Substitutions in a minibinder against a Methylovirgula host attachment protein

The starting design is a helical minibinder of 67 residues that lays its second helix across strand and loop residues of a Methylovirgula host attachment protein, whose sequence here may be a single domain.

Target: MGNLRIPNESWVLVCDGQKALLLRNEGDAELLNLKPIEIHSEPHLRTAELGTDAPGRSFQSNGDGSRSAYEATDFHAQEEAQFLQKITRIIDAAASERKFKHLVLVAPPHTLGLVRQSLTPAARALILAEVHKDLTNVPIGTIEEHLASA

Starting design: QSALDELLEEFRELFGPDYDLNFEIFEYFLEQGEDEKADRAMASFLPPEEYEAAKAFKARYLARLAQ

Here is the predicted structure of the unmutated complex.
Amino acid sequence: MGNLRIPNESWVLVCDGQKALLLRNEGDAELLNLKPIEIHSEPHLRTAELGTDAPGRSFQSNGDGSRSAYEATDFHAQEEAQFLQKITRIIDAAASERKFKHLVLVAPPHTLGLVRQSLTPAARALILAEVHKDLTNVPIGTIEEHLASA
Amino acid sequence: QSALDELLEEFRELFGPDYDLNFEIFEYFLEQGEDEKADRAMASFLPPEEYEAAKAFKARYLARLAQ
């Protein structure tokens, strides 16, 4: 298998900027058995037209669709940070309560950076591995396969 | 069990195959008695206008489990 060994009772966060799944390994390092602890999402954060040029004032001065695209970009960044902070507060509380000894982060690089930055030092010290993948839309068995081969 | 299988197929027809993960999580949380988390699993892939359909499905699912 791969180099990653996830002990029994480790927590695994699988997230992107819009959906977060917290899992606990009820198996062991040889055979993963991930079970859900938490699921959270912010579906309204999706923006199909994000990626225009710099989100400058030009769209903000328009009262119709163009302004809506610009406002969605700025609002999305704020809401993404707030969403991820909600998730990290759950993890921070659980770390302080000693509910897990190891944490695995699974997220795209940008999201993973925000999560890592938002965690308390105590929770961050428990990070066992960081896997740069968006696995928020695949079955749990597939998540297990990715982690077993990581 | 057979009645639950039929209901599961109705769920997939109603919400599409993209919801399979969230149904897996919904079912797990219901089995654990975590009603609020089960609701969040249903809501994680639905627009607000589908919330009443999700509530109706949940009620039917729970009724079938009691049988």

Along that helix, binder Leu21 rests on target residues 137 to 139, Glu24 meets target Ile140, and Asn22 hydrogen-bonds to target Lys19. Binder Ile25, Tyr28 and Phe29 cover target Leu21, Lys35, Pro36, Ile37 and Ile39. From the third helix, Lys37 bonds to the backbone of target Ile37, while Arg40 pairs with target Glu38 and touches target His40.

All structures and binding outcomes here are computed, and none has been measured. Each variant is built on the running best, initially the starting design. Residues belong to the binder unless marked as the target's.

1. Of the two, the running best and the Ala43 to Thr variant, the better predicted binder is the variant. Neither side chain at this third-helix position keeps steady contact with the target. Glu24 gains packing against target Pro139, so the benefit may be indirect. Thr43 is carried forward.

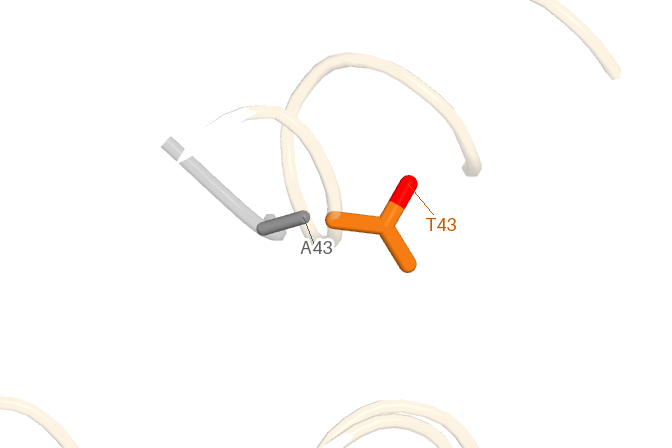
Ala43 to Thr, with no target residue near enough to draw; close-ups show old side chains in gray, new ones in orange and target residues in blue. The close-ups each come from a single predicted structure, whose polar contacts are dashed; the text follows the consensus of the predictions, so the two can differ.

2. With Leu21 to Gln and Asn22 to His, predicted engagement of the target wanes. Leu21, which in the running best lies against target Leu21, gives way to a glutamine that also reaches target Thr136 and Val138 and bonds to the backbone of target Leu135 and Val138. Asn22 only grazes target Ile39 and Ser41, whereas histidine leans on the former and hydrogen-bonds to the latter. Burying a polar amide may cost more than its bonds repay, but the two effects cannot be separated. Neither substitution is kept.

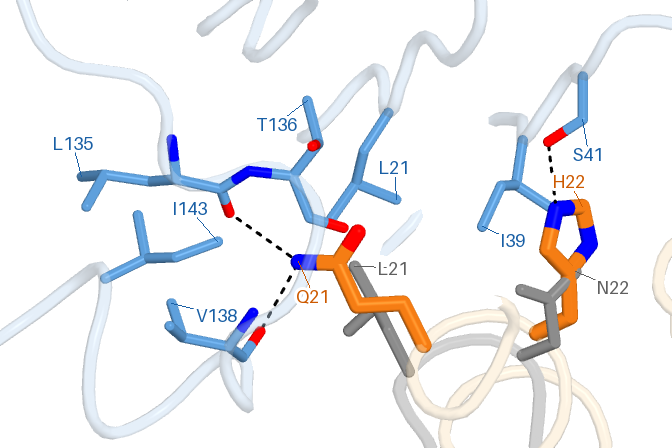
Leu21 to Gln and Asn22 to His, with target Leu21, Ile39, Ser41, Leu135, Thr136 and Val138.

3. Phe45 to Leu is worth a look, because it impairs predicted binding. This third-helix residue trades a backbone hydrogen bond to target Arg46 for contact with target Lys19. Leu21 gains packing on target residues 138 to 140, but Tyr19 leaves target Lys19 and Glu24 leaves target Pro139. The smaller side chain may alter how the binder settles. Phe45 stays.

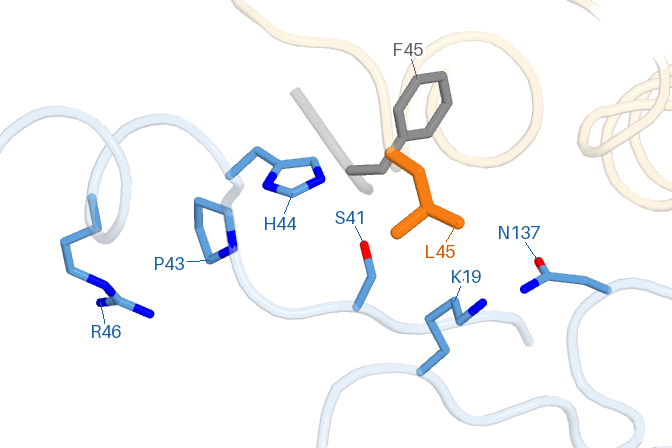
Phe45 to Leu, with target Lys19, Ser41, Pro43, His44 and Arg46.

4. In silico, the affinity of the Phe45 to Tyr and Leu46 to Met variant declines relative to the running best. Tyr45 gives up the bond to target Arg46, touching target Lys19 and bonding through its backbone to target Ser41 and His44. Loop residue 46 only skims the target in either form. As with Leu45, Tyr19 and Glu24 lose packing, hinting at a shared disturbance, though Met46 may contribute. Both are discarded.

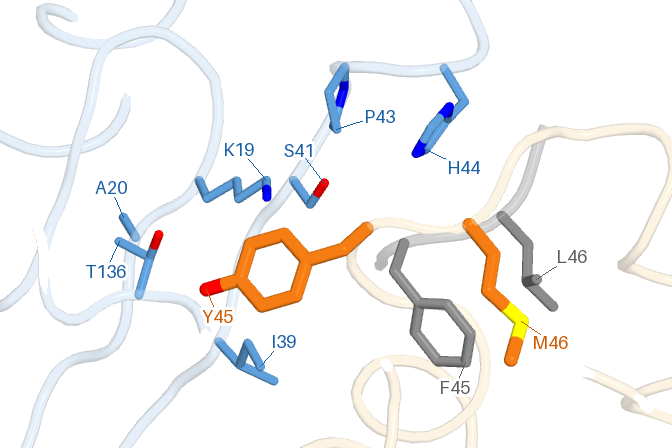
Phe45 to Tyr and Leu46 to Met, with the old binder laid onto the new pose, near target Lys19, Ser41, Pro43 and His44.

5. Between the running best and the variant with Tyr19 to Phe and Arg40 to Glu, the better predicted binder is the running best. In the loop before the second helix, Tyr19 rests against target Lys19 and hydrogen-bonds to target Arg46; phenylalanine, lacking the hydroxyl, holds neither. Position 40 has no steady target contact before or after. The hydroxyl is a plausible cause, but the charge reversal could also matter. Neither change is retained.

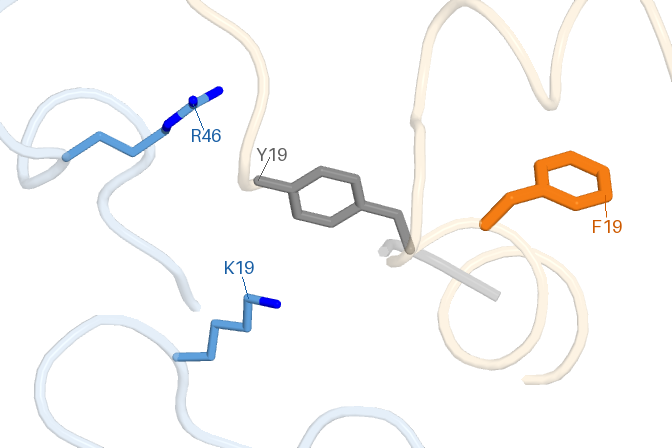
Tyr19 to Phe, with target Lys19 and Arg46.

6. With Asn22 to His and Ile25 to Val, predicted engagement intensifies greatly. Histidine replaces asparagine's glancing contacts with packing against target Lys19 and Ile39. Valine, a carbon shorter than isoleucine, keeps target Pro36 and Ile39 but releases target Leu21. Binder Leu21 gains target Pro139, and the Phe15 backbone bonds to target Arg46. A larger ring beside a smaller branch may seat the helix better, though neither can be credited alone. Both are carried forward.

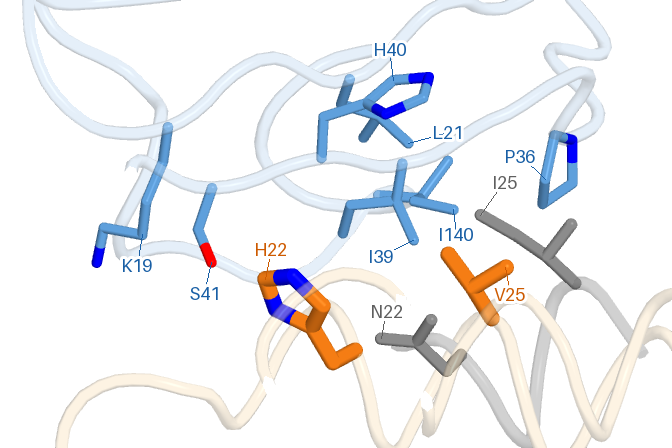
Asn22 to His and Ile25 to Val, with target Lys19, Leu21, Pro36, Ile39 and Ser41.

7. Tyr28 to Asp merits attention because it severely impairs predicted binding. Tyrosine lies against target Lys35 and Pro36. Aspartate still touches the proline and forms a salt bridge with the lysine, while Leu21 loses target Pro139. A probably exposed charge pair seems a poor substitute for a broad aromatic surface. Tyr28 stays.

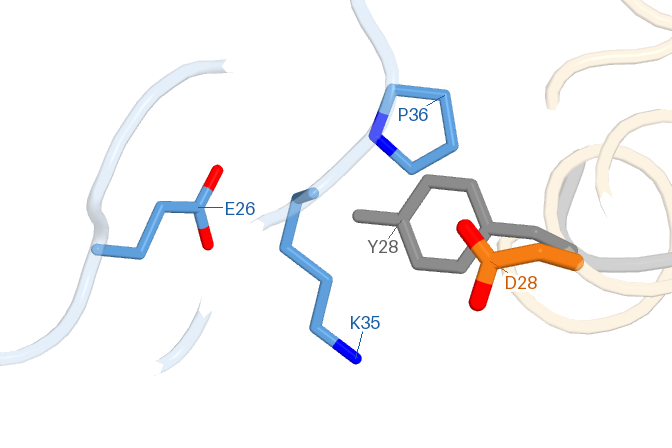
Tyr28 to Asp, with target Glu26, Lys35 and Pro36.

8. The computed affinity of the Glu24 to Arg variant falls far below that of the running best. Glutamate sits against target Pro139 and Ile140 and hydrogen-bonds to the latter's backbone. Arginine makes no steady contact, and the Asp18 backbone loses its bond to target Lys19. Backbone NH groups at the start of a helix often welcome a carboxylate, which may be what this site needs. Glu24 stays.

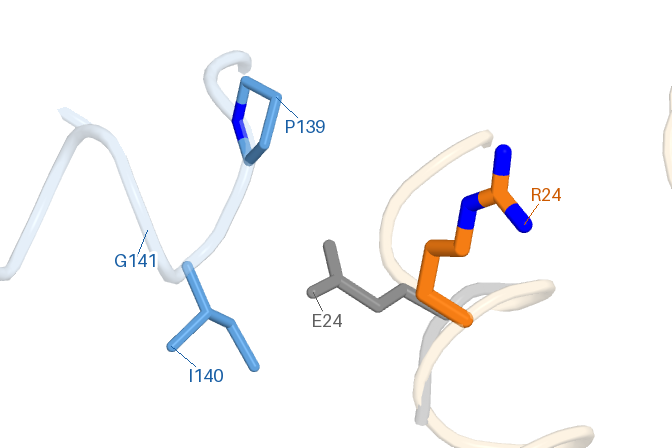
Glu24 to Arg, with target Pro139, Ile140 and Gly141.

9. Of the running best and the Glu50 to Gly variant, the running best is by far the better predicted binder. Glu50, in the fourth helix, lies against target Arg46 and forms a salt bridge with it. Glycine offers neither contact, the pose shifts, and Phe15 and Tyr19 also lose that arginine. Because glycine destabilizes helices, the cause may extend beyond the missing charge. Glu50 is retained.

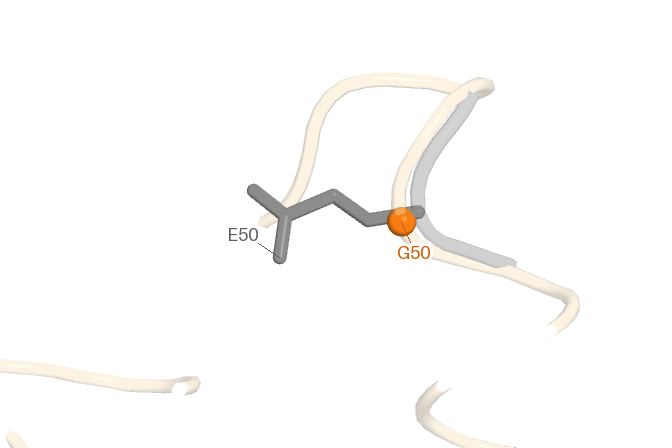
Glu50 to Gly, with the old binder laid onto the new pose and no target residue near enough to draw.

10. Modelled engagement by the Leu21 to Gly variant weakens. Leucine now nestles among target Leu21, Thr136, Val138 and Pro139, whereas glycine merely brushes target Ile39. Together with the earlier glutamine variant, this suggests that the largely nonpolar patch prefers a hydrophobic filling. Leu21 stays.

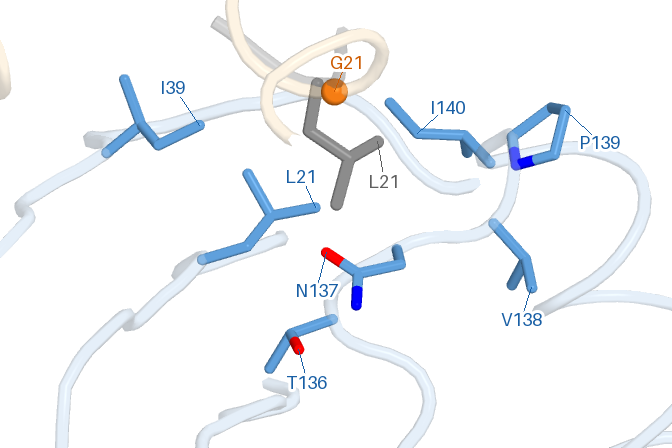
Leu21 to Gly, with target Leu21, Ile39, Thr136, Val138 and Pro139.

11. Pro17 to Glu with Phe29 to Tyr is worth a look, because the pair greatly impairs predicted binding. Loop position 17 makes no steady target contact in either form. Phe29 rests on target Pro36, while tyrosine instead hydrogen-bonds to the backbone of target Pro36 and Ile37. Lost nonpolar packing or a loop loosened by removing proline could each be responsible. Both are dropped.

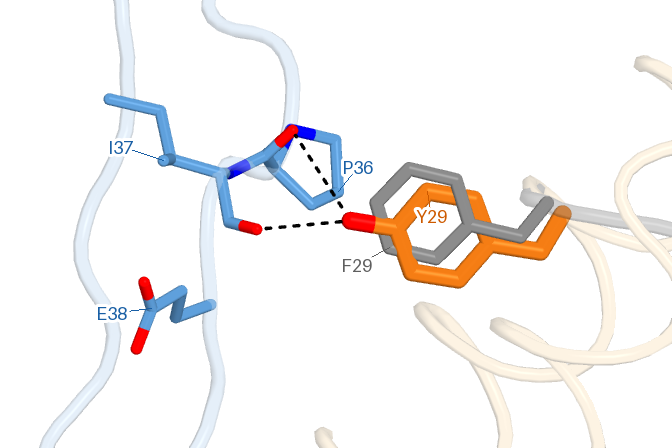
Phe29 to Tyr, with target Pro36, Ile37 and Glu38.

12. In silico, the Phe15 to Trp variant's affinity improves over the running best. This first-helix position loses its backbone bond to target Arg46, and tryptophan has no steady target contact. Glu50 loses its salt bridge too, which suggests that the bridge is dispensable. Meanwhile His22 gains target His40, and Ser44 forms a backbone-to-backbone bond with target Ser41. The larger ring may adjust the binder's own packing to favor this strand. Trp15 is carried forward.

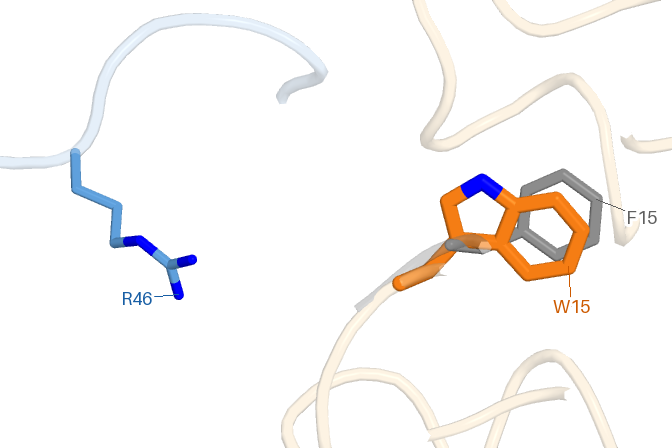
Phe15 to Trp, with target Arg46.

13. Comparing the Glu24 to Tyr variant with the running best, the predictions strongly favor the running best. Tyrosine lies on target Val138 and Pro139 but loses both the packing and the backbone bond at target Ile140. The pose shifts, and Leu21 leaves target Val138 and Pro139. Ring contact apparently cannot replace the carboxylate's anchor. Glu24 stays.

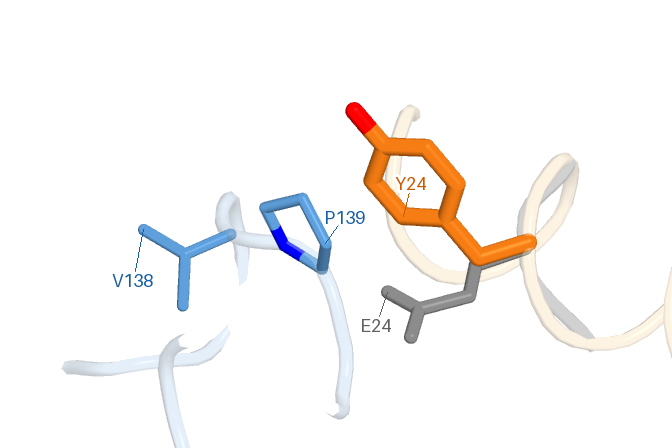
Glu24 to Tyr, with the old binder laid onto the new pose, beside target Val138 and Pro139.

14. Predicted engagement by the Glu24 to Ile variant drops sharply. Isoleucine touches target Asn137, Val138 and Pro139, but its side chain cannot hydrogen-bond to target Ile140. The pose again shifts, moving Leu21 from target Val138 and Pro139 toward target Lys19 and Ala20. Glutamate thus seems to hold the helix in register, and it is kept.

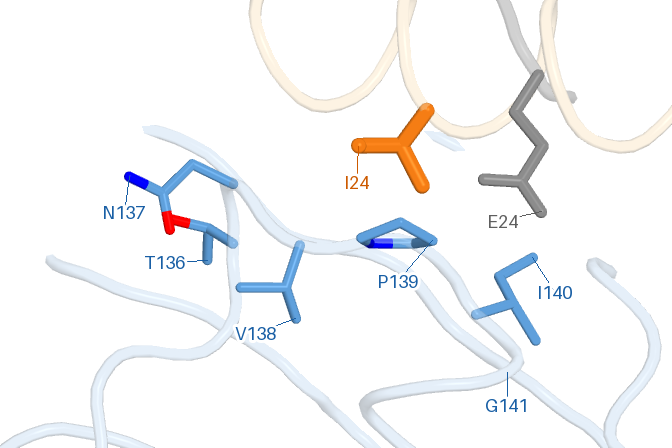
Glu24 to Ile, with target residues Thr136 through Gly141.

15. Tyr19 to Phe with His22 to Asn deserves attention because the combination markedly impairs predicted binding. Tyr19 touches target Lys19 and Ser41, while phenylalanine again finds no steady contact. His22 lies against target Ile39 and His40 and bonds to target Ser41; asparagine exchanges all this for a bond to target Lys19. Leu21 also loses target Thr136 and Val138. Either substitution could account for the decline, and neither is kept.

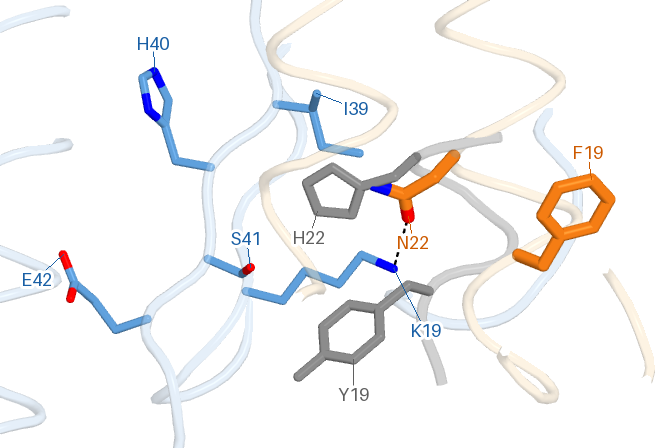
Tyr19 to Phe and His22 to Asn, with target Lys19, Ile39, His40 and Ser41.

16. The modelled affinity of the Glu24 to Pro variant declines steeply relative to the running best. Proline keeps none of glutamate's contacts with target Pro139 and Ile140, the pose shifts, and Leu21 slips off target Val138 and Pro139. Proline may also distort the helix, but the lost bond to target Ile140 is common to all these replacements. Glu24 stays.

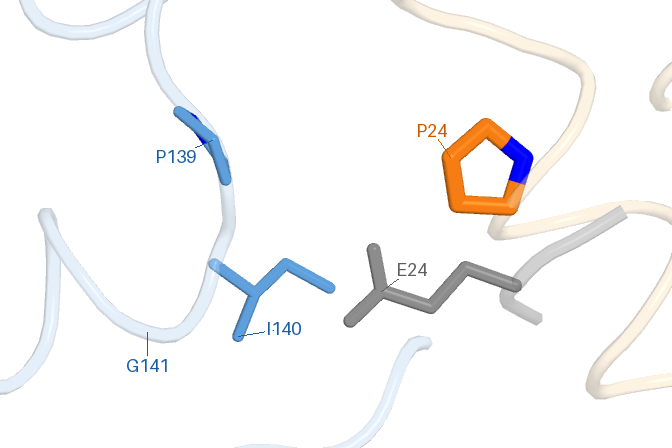
Glu24 to Pro, with target Pro139, Ile140 and Gly141.

17. Of the two, the running best and the Tyr28 to His variant, the much better predicted binder is the running best. Histidine touches target Lys35 and Pro36 just as tyrosine does. His22 swaps target His40 for target Lys19, and Glu50 regains its salt bridge. These contacts do not explain so large a decline, though histidine, like aspartate, offers less nonpolar surface. Tyr28 is retained.

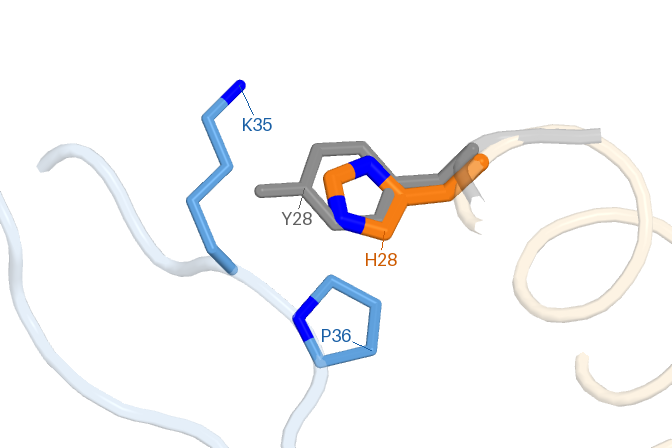
Tyr28 to His, with target Lys35 and Pro36.

18. With His22 to Thr and Phe29 to Val, predicted engagement wanes drastically. The running best sets His22 against target Ile39, His40 and Ser41, and Phe29 against target Pro36 and Ile37. The variant cannot be placed reliably on the target, so its contacts are unknown. Replacing both rings with short, branched side chains may remove too much support. Both are discarded.

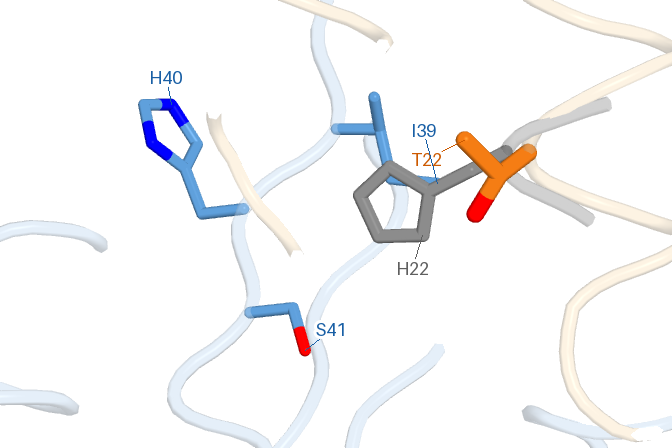
His22 to Thr, with target Ile39, His40 and Ser41.

The best design overall is variant 12, carrying Phe15 to Trp, Asn22 to His, Ile25 to Val and Ala43 to Thr. It is predicted to bind far better than the starting design, and its interface is modelled with confidence.

Final design: QSALDELLEEFRELWGPDYDLHFEVFEYFLEQGEDEKADRAMTSFLPPEEYEAAKAFKARYLARLAQ

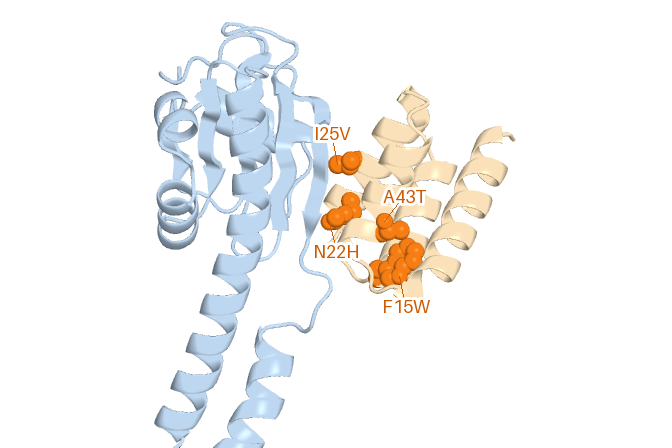
The final complex, with the target in pale blue, the binder in pale orange and side chains that differ from the start as orange spheres.

Against this target, the predictions favor a second helix that combines nonpolar packing with well-placed hydrogen bonds. They favor glutamate at position 24, bonded to the backbone of target Ile140, leucine at 21 among target Leu21, Thr136, Val138 and Pro139, and tyrosine at 28 over target Lys35 and Pro36. With support only from paired substitutions, they also favor histidine at 22 along target residues 39 to 41, a compact valine at 25, phenylalanine at 29 on target Pro36 and Ile37, and tyrosine at 19 beside target Lys19. Asp18 and Ser44 add hydrogen bonds at the edges, and Trp15 and Thr43 appear to help indirectly.

The predictions disfavor basic, aromatic or nonpolar replacements for Glu24, smaller polar residues at 28, glycine at 21 or 50, and leucine at 45. They also caution against trading nonpolar packing for a new salt bridge or hydrogen bond.